An aspartate on a strand of ribonuclease H sits at the heart of this site, clustered with other acidic side chains. A glycine-containing loop and a patch of aromatic and basic residues complete the surface.

The target sequence is: MNKVTIYTDGACSGNPGPGGWGAVLISGHHRKEISGGDVKTTNNRMELKAAIEALKALHEPSQVDLHTDSTYLKKGMSEWIVTWKKNGWRRRSGKRFLPVKNEDLWRELDRLANRHRVRFHWVEGHAGHPENERCDELARQAIPSRRRKKSG

The starting design, a 65-residue minibinder, is: MTLTELSPDFPEMVDMYTPEEGIATLRRFLRKAKKLGKYKSEEEAKADFEEAKKRFLELKKKKQQ

Folding the sequences together gives this model.
Amino acid sequence: MNKVTIYTDGACSGNPGPGGWGAVLISGHHRKEISGGDVKTTNNRMELKAAIEALKALHEPSQVDLHTDSTYLKKGMSEWIVTWKKNGWRRRSGKRFLPVKNEDLWRELDRLANRHRVRFHWVEGHAGHPENERCDELARQAIPSRRRKKSG
Amino acid sequence: MTLTELSPDFPEMVDMYTPEEGIATLRRFLRKAKKLGKYKSEEEAKADFEEAKKRFLELKKKKQQ
């Protein structure tokens, strides 16, 4: 089974607002950078999108070590997703029972994480990891130049 | 735009994160905001972070009761 190391990051210039995502994929001596943008999105959606697009870029089922400095992505995939699936994609918030935010992307990421053997690794964001810093740069560079005012 | 506004799931952070995870997340968003040129000075950035941190910890303590 192919071994792939992945780094991902997302960025937004407003929230909601224009955003971008970036990922670096490393397999052996091969290195690939991918990125994309969205005219209206959120930081958390771009974090999820980066992981989704990186996994979609794999041509075959792979053993993946995915590095992220997003607490949202880490906690979702490592802690929350089992309960969310069991409870019909709803979560408890105080005395209320609310829909899981970003369910569409979480479902897609879950499907991809079951297609591949993915391990998620938390990376401290201010620790200066070079590939994480590159993903941040890719994400920022992918942000559309601006969100158009109403009439665009 | 404040750091609280740049943290799109601030209510979810209060609800679902430990104090340490929340503070670390705010530091991450501070770094991102700086790279996007959101602040005119380090003093402005620090003030925004300290206010966001204070608000987060207050809400976190209230939620834990």
């Amino acid at each position: 089974m192919n071994k792939v190391t992945i780094y991902t990051d997302g960025a937004c210039s407003g929230n909601p607002g224009p955003g971008g995502w970036g990922a670096v994929l490393i397999s052996g001596h091969h290195r690939k950078e991918i990125s994309g943008g969205d005219v209206k999105t959120t930081n958390n959606r771009m974090e999820l999108k980066a992981a989704i697009e990186a996994l979609k870029a794999l041509h075959e089922p792979s053993q993946v070590d995915l590095h992220t400095d997003s607490t949202y992505l880490k906690k979702g995939m490592s802690e929350w997703i089992v309960t969310w699936k069991k409870n019909g994609w709803r979560r408890r918030s105080g005395k209320r029972f609310l829909p899981v935010k970003n369910e569409d992307l979480w479902r897609e990421l879950d499907r991809l994480a079951n297609r591949h053997r993915v391990r998620f690794h938390w990376v401290e964001g201010h620790a200066g990891h070079p590939e994480n810093e590159r993903c941040d740069e890719l994400a920022r560079q992918a942000i559309p130049s601006r969100r158009r005012k109403k009439s665009g | 735009m404040t750091l609280t506004e740049l943290s799109p799931d601030f209510p979810e952070m209060v609800d679902m994160y430990t104090p340490e995870e929340g503070i670390a997340t705010l530091r991450r968003f501070l770094r991102k905001a700086k790279k996007l040129g959101k602040y005119k000075s380090e003093e402005e950035a620090k003030a925004d972070f300290e206010e966001a941190k204070k608000r987060f910890l207050e809400l976190k303590k209230k939620k834990q009761q």

All structures and outcomes here are predictions, and no binding has been measured.

At the start, the binder's second helix points Arg28 and Lys32 into the acidic cluster of target Asp9, Glu47, Asp69 and Asp136. Its N-terminal residues follow the target loop around Asn15, while binder Met16 and Tyr17 rest against target Trp80. Each variant is built on and compared with the baseline, the best design so far.

## Variant 1: positions 32 and 63

The pair p.Lys32His + p.Lys63Ser scores below the baseline. Binder Lys32 forms salt bridges with target Asp9 and Asp136 and hydrogen bonds to the Gly10 backbone. Histidine, shorter and mostly neutral, manages only a hydrogen bond to target Asp9 and packing against Ala11. Lost charge pairing is the likelier cause, since binder Lys63 only grazes the target to begin with.

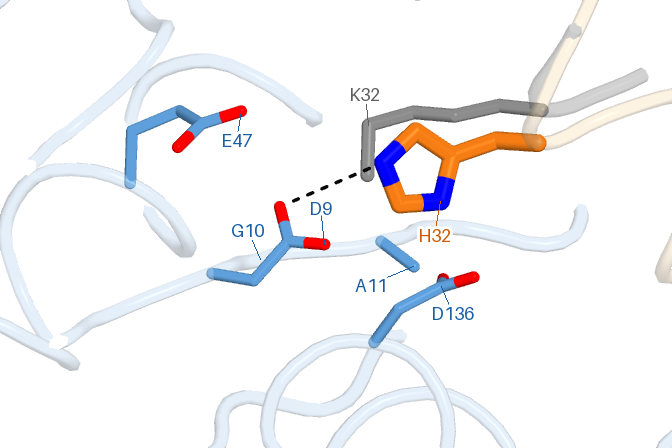
The p.Lys32His swap, with the old side chain gray, the new one orange, and target Asp9, Gly10, Ala11, Glu47 and Asp136 blue. Dashes in these pictures mark polar contacts in a single prediction; the text counts only contacts that most of the models share.

## Variant 2: positions 9 and 17

With p.Asp9Arg + p.Tyr17Arg, the design underperforms heavily in silico. In the baseline, binder Asp9 hydrogen bonds to target Asn44, and binder Tyr17 lies against target Thr71, Lys75 and Trp80 while bonding to the Tyr72 backbone. The variant cannot be placed reliably. Arginine may be unwelcome beside target Lys75, but either swap could be responsible.

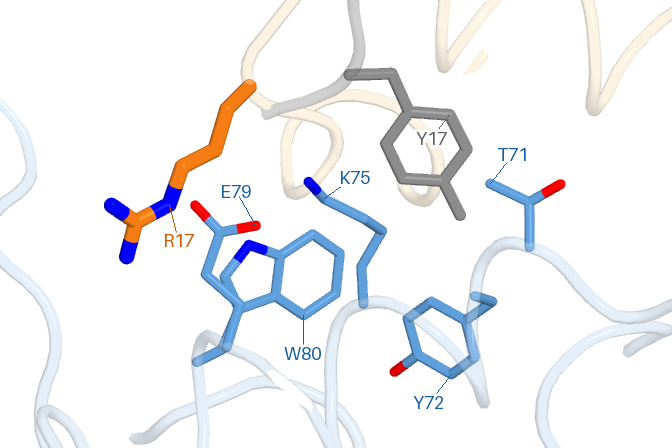
The p.Tyr17Arg swap with target Thr71, Tyr72, Lys75, Glu79 and Trp80.

## Variant 3: positions 9 and 17

Combining p.Asp9Leu + p.Tyr17Gln is computed to be strongly unfavorable, and the binder's placement is again uncertain. Neither new residue is positive, so repulsion alone cannot explain both results. What they share is the removal of the binder's Asp9 carboxylate and Tyr17 ring.

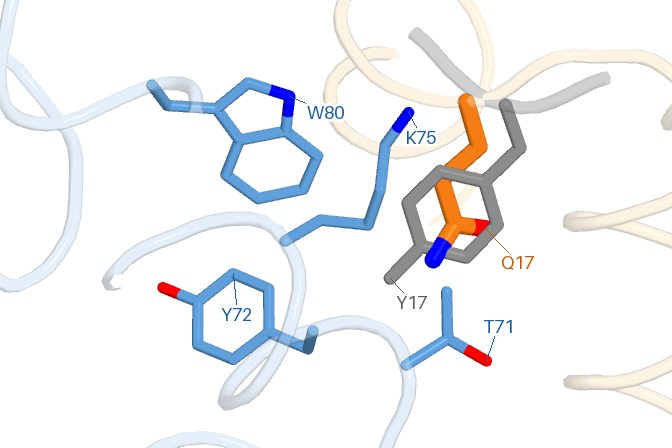
Target Thr71, Tyr72, Lys75 and Trp80 around p.Tyr17Gln.

## Variant 4: positions 29 and 36

The swaps p.Phe29Asn + p.Leu36Asp underperform in silico. Binder Asn29 gives up the packing that phenylalanine has against target Asn43. Binder Asp36 trades packing against target Arg140 for a salt bridge, and binder Lys38 loses its hydrogen bond to the target's Ser13 backbone. The new charge pair apparently does not repay these losses.

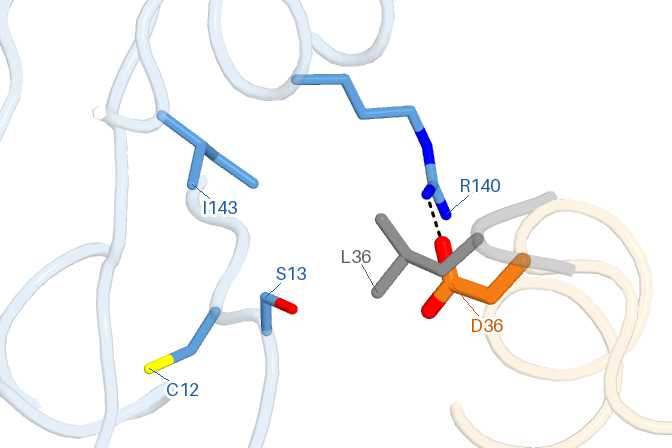
The p.Leu36Asp swap beside target Cys12, Ser13, Arg140 and Ile143.

## Variant 5: positions 16 and 36

A design carrying p.Met16Leu + p.Leu36Glu scores below the baseline. Binder Leu16 keeps methionine's contact with target Trp80 and adds Arg91. Binder Glu36, however, only brushes target Arg140, and the bond from binder Lys38 to target Ser13 disappears again. The contacts suggest that position 36 is the costlier change.

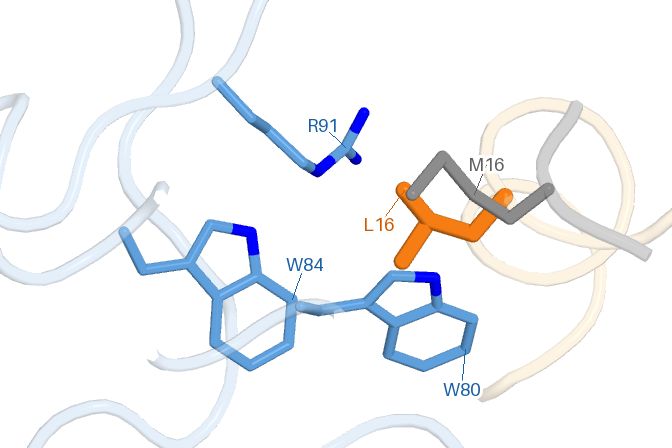
The p.Met16Leu swap with target Trp80, Trp84 and Arg91.

## Variant 6: positions 17 and 29

Together, p.Tyr17Asn + p.Phe29Met score far below the baseline. No dependable complex emerges, so the new contacts are unknown. Asparagine is probably too small and polar to replace the ring against target Thr71 and Trp80, though the methionine may contribute.

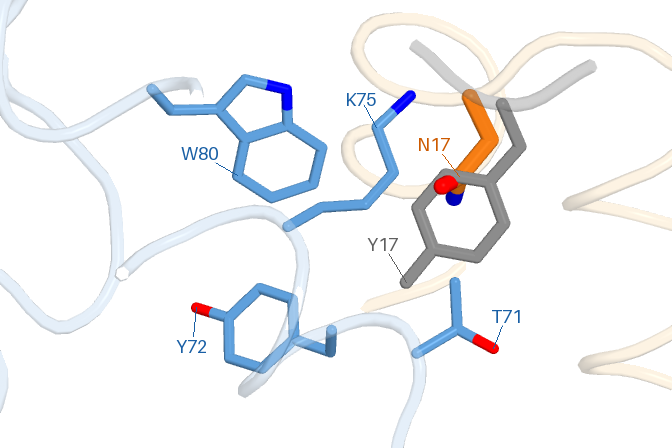
The p.Tyr17Asn swap among target Thr71, Tyr72, Lys75 and Trp80.

## Variant 7: positions 21 and 29

The combination p.Glu21Tyr + p.Phe29His is computed to be unfavorable. Binder Tyr21 still lies against target Thr71 and Lys75 but lacks glutamate's salt bridge to that lysine. Binder His29 hardly reaches target Asn43. Lost charge pairing, looser packing or both could account for the result.

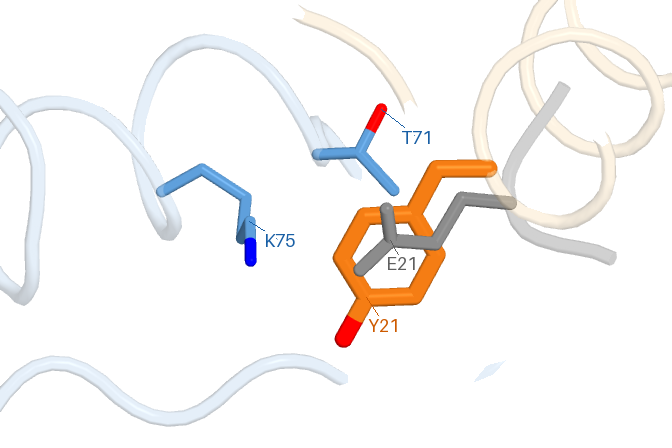
Target Thr71 and Lys75 beside p.Glu21Tyr.

## Variant 8: positions 12 and 17

Introducing p.Glu12Pro + p.Tyr17Phe gives a design that underperforms in silico. Binder Phe17 preserves the ring packing but has no hydroxyl for the target's Tyr72 backbone. Binder Pro12 settles against target Lys101, which glutamate only skims, yet proline may strain the first helix. The drop is milder than with nonaromatic residues at position 17, suggesting that the ring matters.

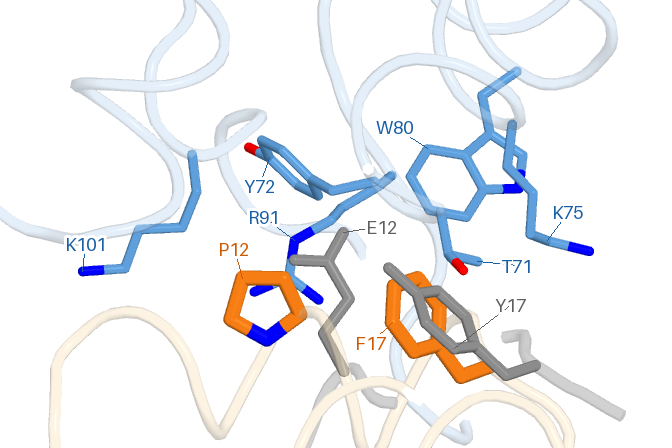
The swaps p.Glu12Pro + p.Tyr17Phe with target Thr71, Tyr72, Lys75, Trp80, Arg91 and Lys101.

## Variant 9: positions 12 and 36

This variant, p.Glu12Asp + p.Leu36Glu, scores below the baseline. Binder Asp12 gains a salt bridge to target Lys101. Meanwhile, packing against target Arg140 fades at binder positions 35 and 36, and binder Lys38 releases target Ser13. Leucine's nonpolar contact seems to suit Arg140 better than an opposite charge does.

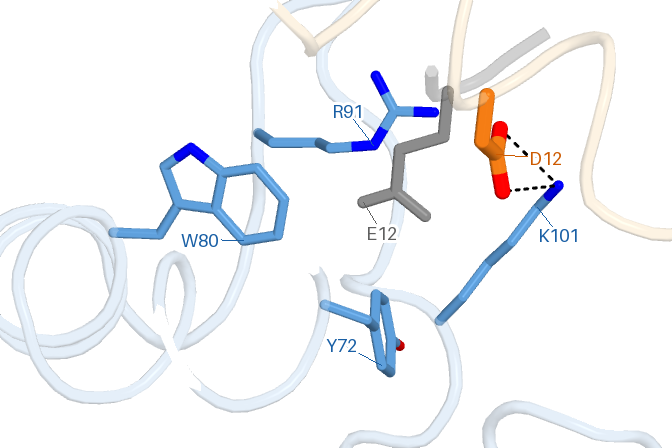
The p.Glu12Asp swap near target Tyr72, Trp80, Arg91 and Lys101.

## Variant 10: positions 29 and 55

With p.Phe29Leu + p.Arg55Lys, the design outperforms the baseline in silico, and both swaps are carried forward. Binder Leu29 meets target Asn43 as phenylalanine does, so that contact needs no ring. Binder position 55 has no lasting target contact with either residue, while binder Pro8 gains packing against target Asn44. Leucine may fit more comfortably, but these modest changes do not settle which swap helps.

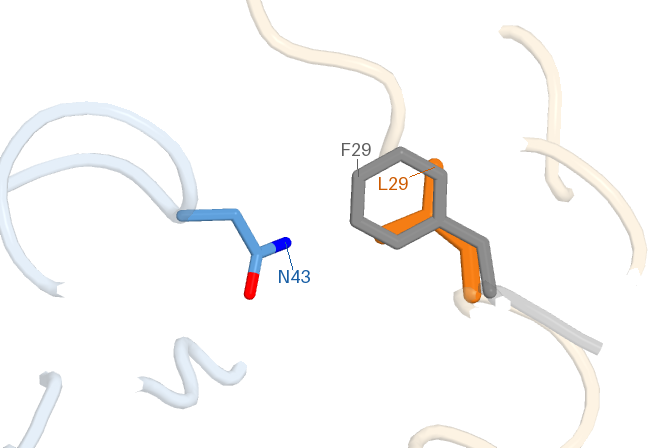
The p.Phe29Leu swap next to target Asn43.

## Variant 11: positions 7 and 36

On the new baseline, p.Ser7Ala + p.Leu36Met is computed to be unfavorable. Backbone hydrogen bonds to target Asn15 vanish at binder positions 5 and 7, although binder Leu6 picks one up. Binder Met36 keeps target Ser13 and Arg140 but exchanges Ile143 for Cys12. Leucine's branched shape may matter, or the cost may lie near Asn15.

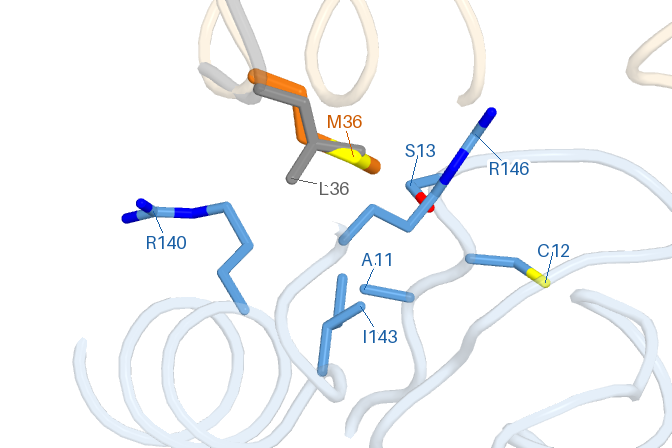
The p.Leu36Met swap with target Cys12, Ser13, Arg140, Ile143 and their neighbors.

## Variant 12: positions 7 and 10

The pair p.Ser7Ala + p.Phe10Leu scores far above the baseline and is carried forward. Binder Ala7 loses serine's backbone bond to target Asn15, and neither new residue holds a steady target contact. Elsewhere, binder Met1 gains a backbone-to-backbone hydrogen bond with target Cys12 and packing against Asn15, which binder Asp9 now also bonds to. Binder Leu6 and Pro8 shed some packing.

The benefit therefore looks indirect, perhaps a reseating of the first helix. Because p.Ser7Ala also appears in variant 11, it does not guarantee a gain, and p.Phe10Leu is untested alone.

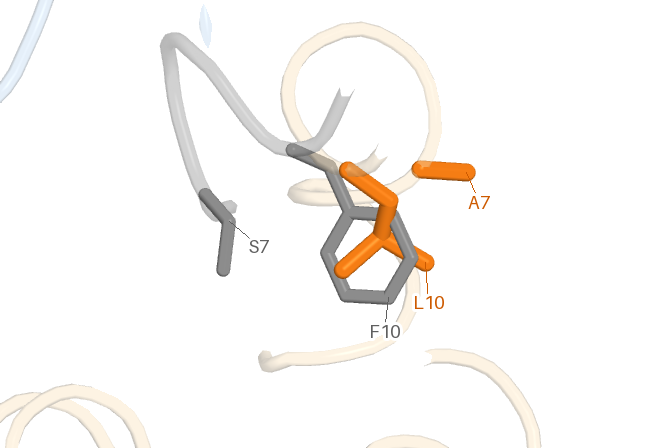
The swaps p.Ser7Ala + p.Phe10Leu, with the old binder laid onto the new pose and no target residue close enough to draw.

## Variant 13: positions 6 and 17

Adding p.Leu6Tyr + p.Tyr17Phe makes the design underperform in silico. Where binder Leu6 only grazes target Asn15, tyrosine spreads along Cys12, Ser13 and Gly14 and bonds to the Cys12 backbone. Binder Met1 loses its hold on that same loop, which suggests competition for the space. Binder Phe17 adds target Tyr72 and Lys75 to its packing, yet the broader contact brings no net gain.

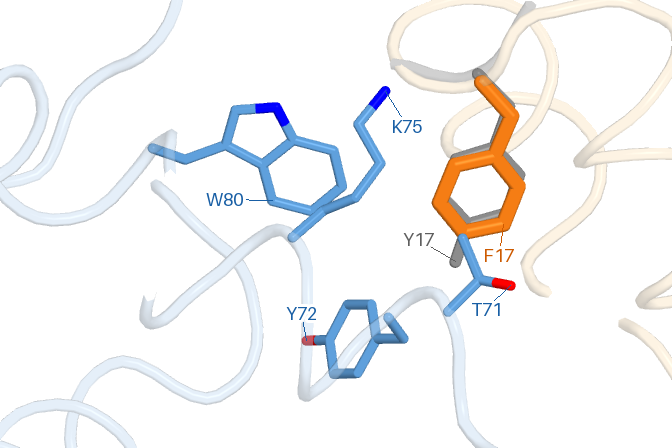
Target Thr71, Tyr72, Lys75 and Trp80 around p.Tyr17Phe.

## Variant 14: positions 1 and 35

The swaps p.Met1Phe + p.Lys35Leu score about level with the baseline and are not kept. Binder Phe1 retains the backbone bond to target Cys12 and the loop packing. Binder Leu35 stays against target Arg140, giving up the salt bridge to Asp136 but also removing a positive charge beside that arginine. These effects may cancel.

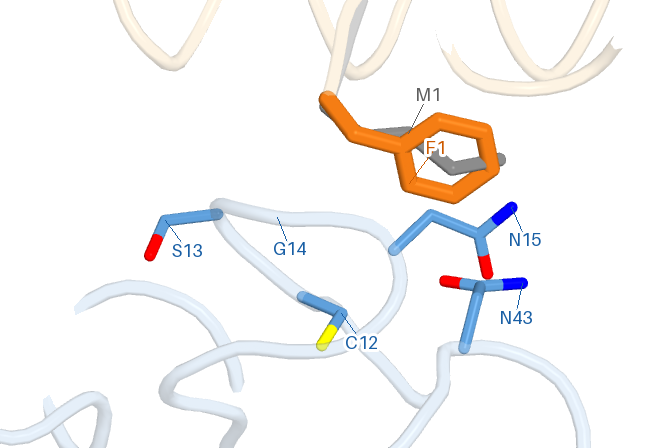
The p.Met1Phe swap with target Cys12, Ser13, Gly14, Asn15 and Asn43.

## Variant 15: positions 5 and 36

A design with p.Glu5Met + p.Leu36Glu is computed to be strongly unfavorable. Binder Met5 loses glutamate's backbone bond to target Asn15, and binder Glu36 leaves target Arg140 for a hydrogen bond to Ser13. Binder Met1 also comes off the target loop. Earlier variants with Glu36 fall less far, so disruption of the binder's N-terminus plausibly adds to the cost.

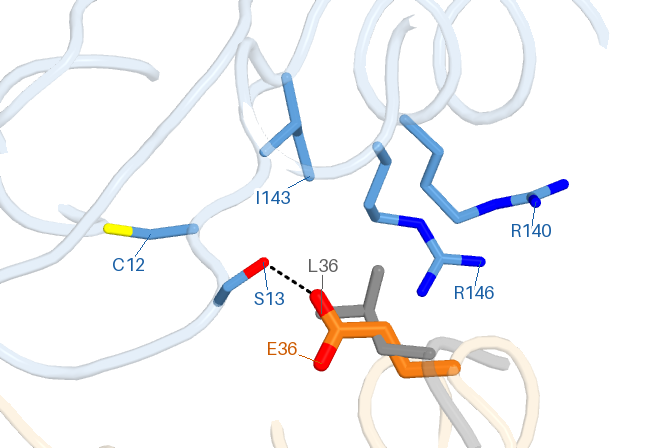
The p.Leu36Glu swap beside target Cys12, Ser13, Arg140, Ile143 and Arg146.

## Variant 16: positions 15 and 31

Here p.Asp15Leu + p.Arg31Gln underperforms by a wide margin in silico. In the baseline, binder Asp15 pairs with target Arg91 and hydrogen bonds to Ser93, while binder Arg31 bonds to target His126. All of these contacts go, and the binder adopts a different pose, with Leu15 against target Val4, Leu58 and Glu60. Either or both of the original polar residues may help specify the site.

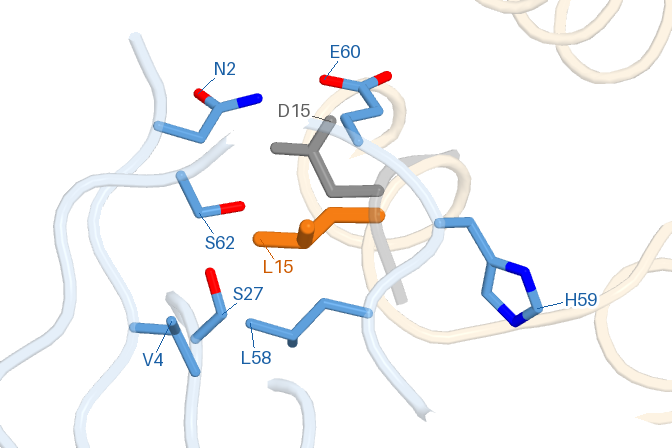
The p.Asp15Leu swap, with the old binder laid onto the new pose, near target Val4, Leu58, His59 and Glu60.

## Variant 17: positions 12 and 17

Pairing p.Glu12Asp + p.Tyr17Phe scores below the baseline. Binder Asp12 turns glancing contacts into salt bridges with target Arg91 and Lys101, and binder Phe17 packs more broadly than tyrosine. However, the backbone bonds from binder Met1 to target Cys12 and from binder Glu5 to target Asn15 are lost. Those losses may outweigh the gains, though the local contacts do not explain them.

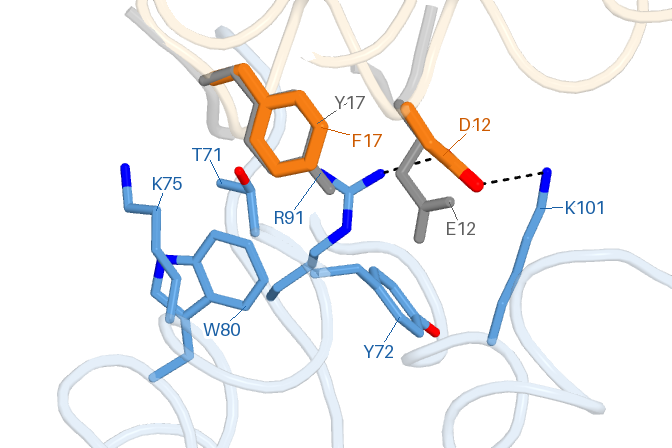
The swaps p.Glu12Asp + p.Tyr17Phe with target Thr71, Tyr72, Lys75, Trp80, Arg91 and Lys101.

## Variant 18: positions 5 and 36

The combination p.Glu5Lys + p.Leu36His scores far below the baseline. Binder His36 keeps target Arg140 and reaches Ala11 and Cys12, bonding to the Cys12 backbone. Binder Lys5 loses the backbone bond to target Asn15, and binder Met1 lets go of the loop. As in variant 15, losing this N-terminal arrangement appears costly despite new contacts elsewhere.

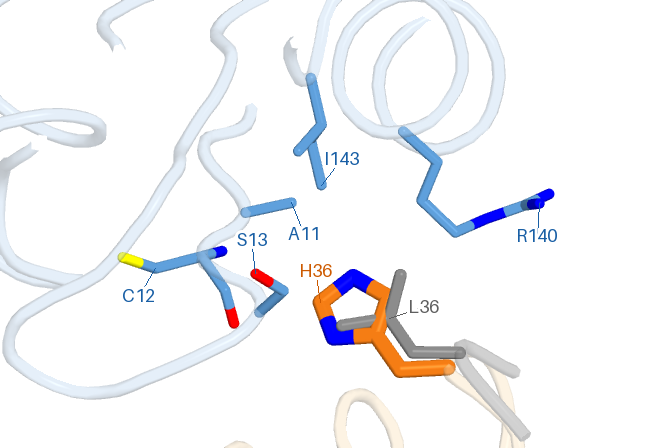
The p.Leu36His swap among target Ala11, Cys12, Ser13, Arg140 and Ile143.

## The resulting design

The best design is variant 12, which carries p.Ser7Ala + p.Phe10Leu + p.Phe29Leu + p.Arg55Lys. It scores far above the starting design, and its interface is predicted with confidence.

Its sequence is: MTLTELAPDLPEMVDMYTPEEGIATLRRLLRKAKKLGKYKSEEEAKADFEEAKKKFLELKKKKQQ

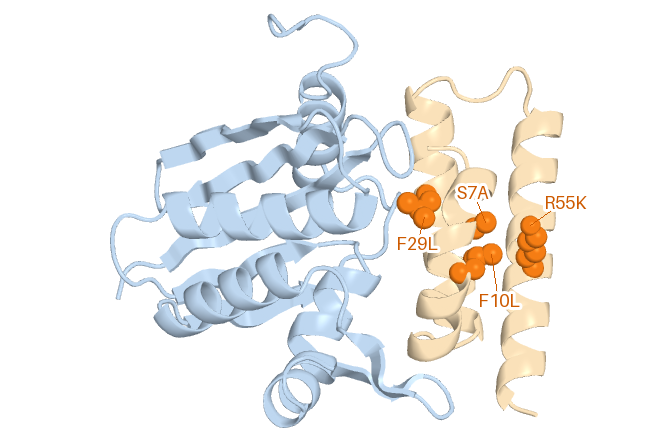
The whole final complex, with the target pale blue, the binder pale orange and the side chains that differ from the start as orange spheres.

## What the target wants

The predictions favor long, positive side chains in the target's acidic cluster, supplied by binder Lys32 and Arg28, although Arg28 is never varied. They also favor acidic residues at binder positions 15 and 21, facing target Arg91 and Lys75, and arginine at 31 beside target His126. Against target Trp80, the preferred binder residues are Met16 and Tyr17. Leucine is favored at binder position 29 against target Asn43, and at 36 against target Arg140.

Along the target loop from Cys12 to Asn15, the predictions favor backbone hydrogen bonds from binder positions 1 and 5, with a bulky nonpolar residue at 1 and glutamate at 5. Binder Ala7 and Leu10 may support this arrangement from outside the interface.

The changes to avoid are nonaromatic polar residues at binder position 17, charged or polar residues at 36, and swaps that dislodge the N-terminus, even when they add a salt bridge. Conservative swaps to Phe17 or Met36 also appear only in variants that underperform in silico. Because every variant changes a pair of residues, each single-position preference remains an inference.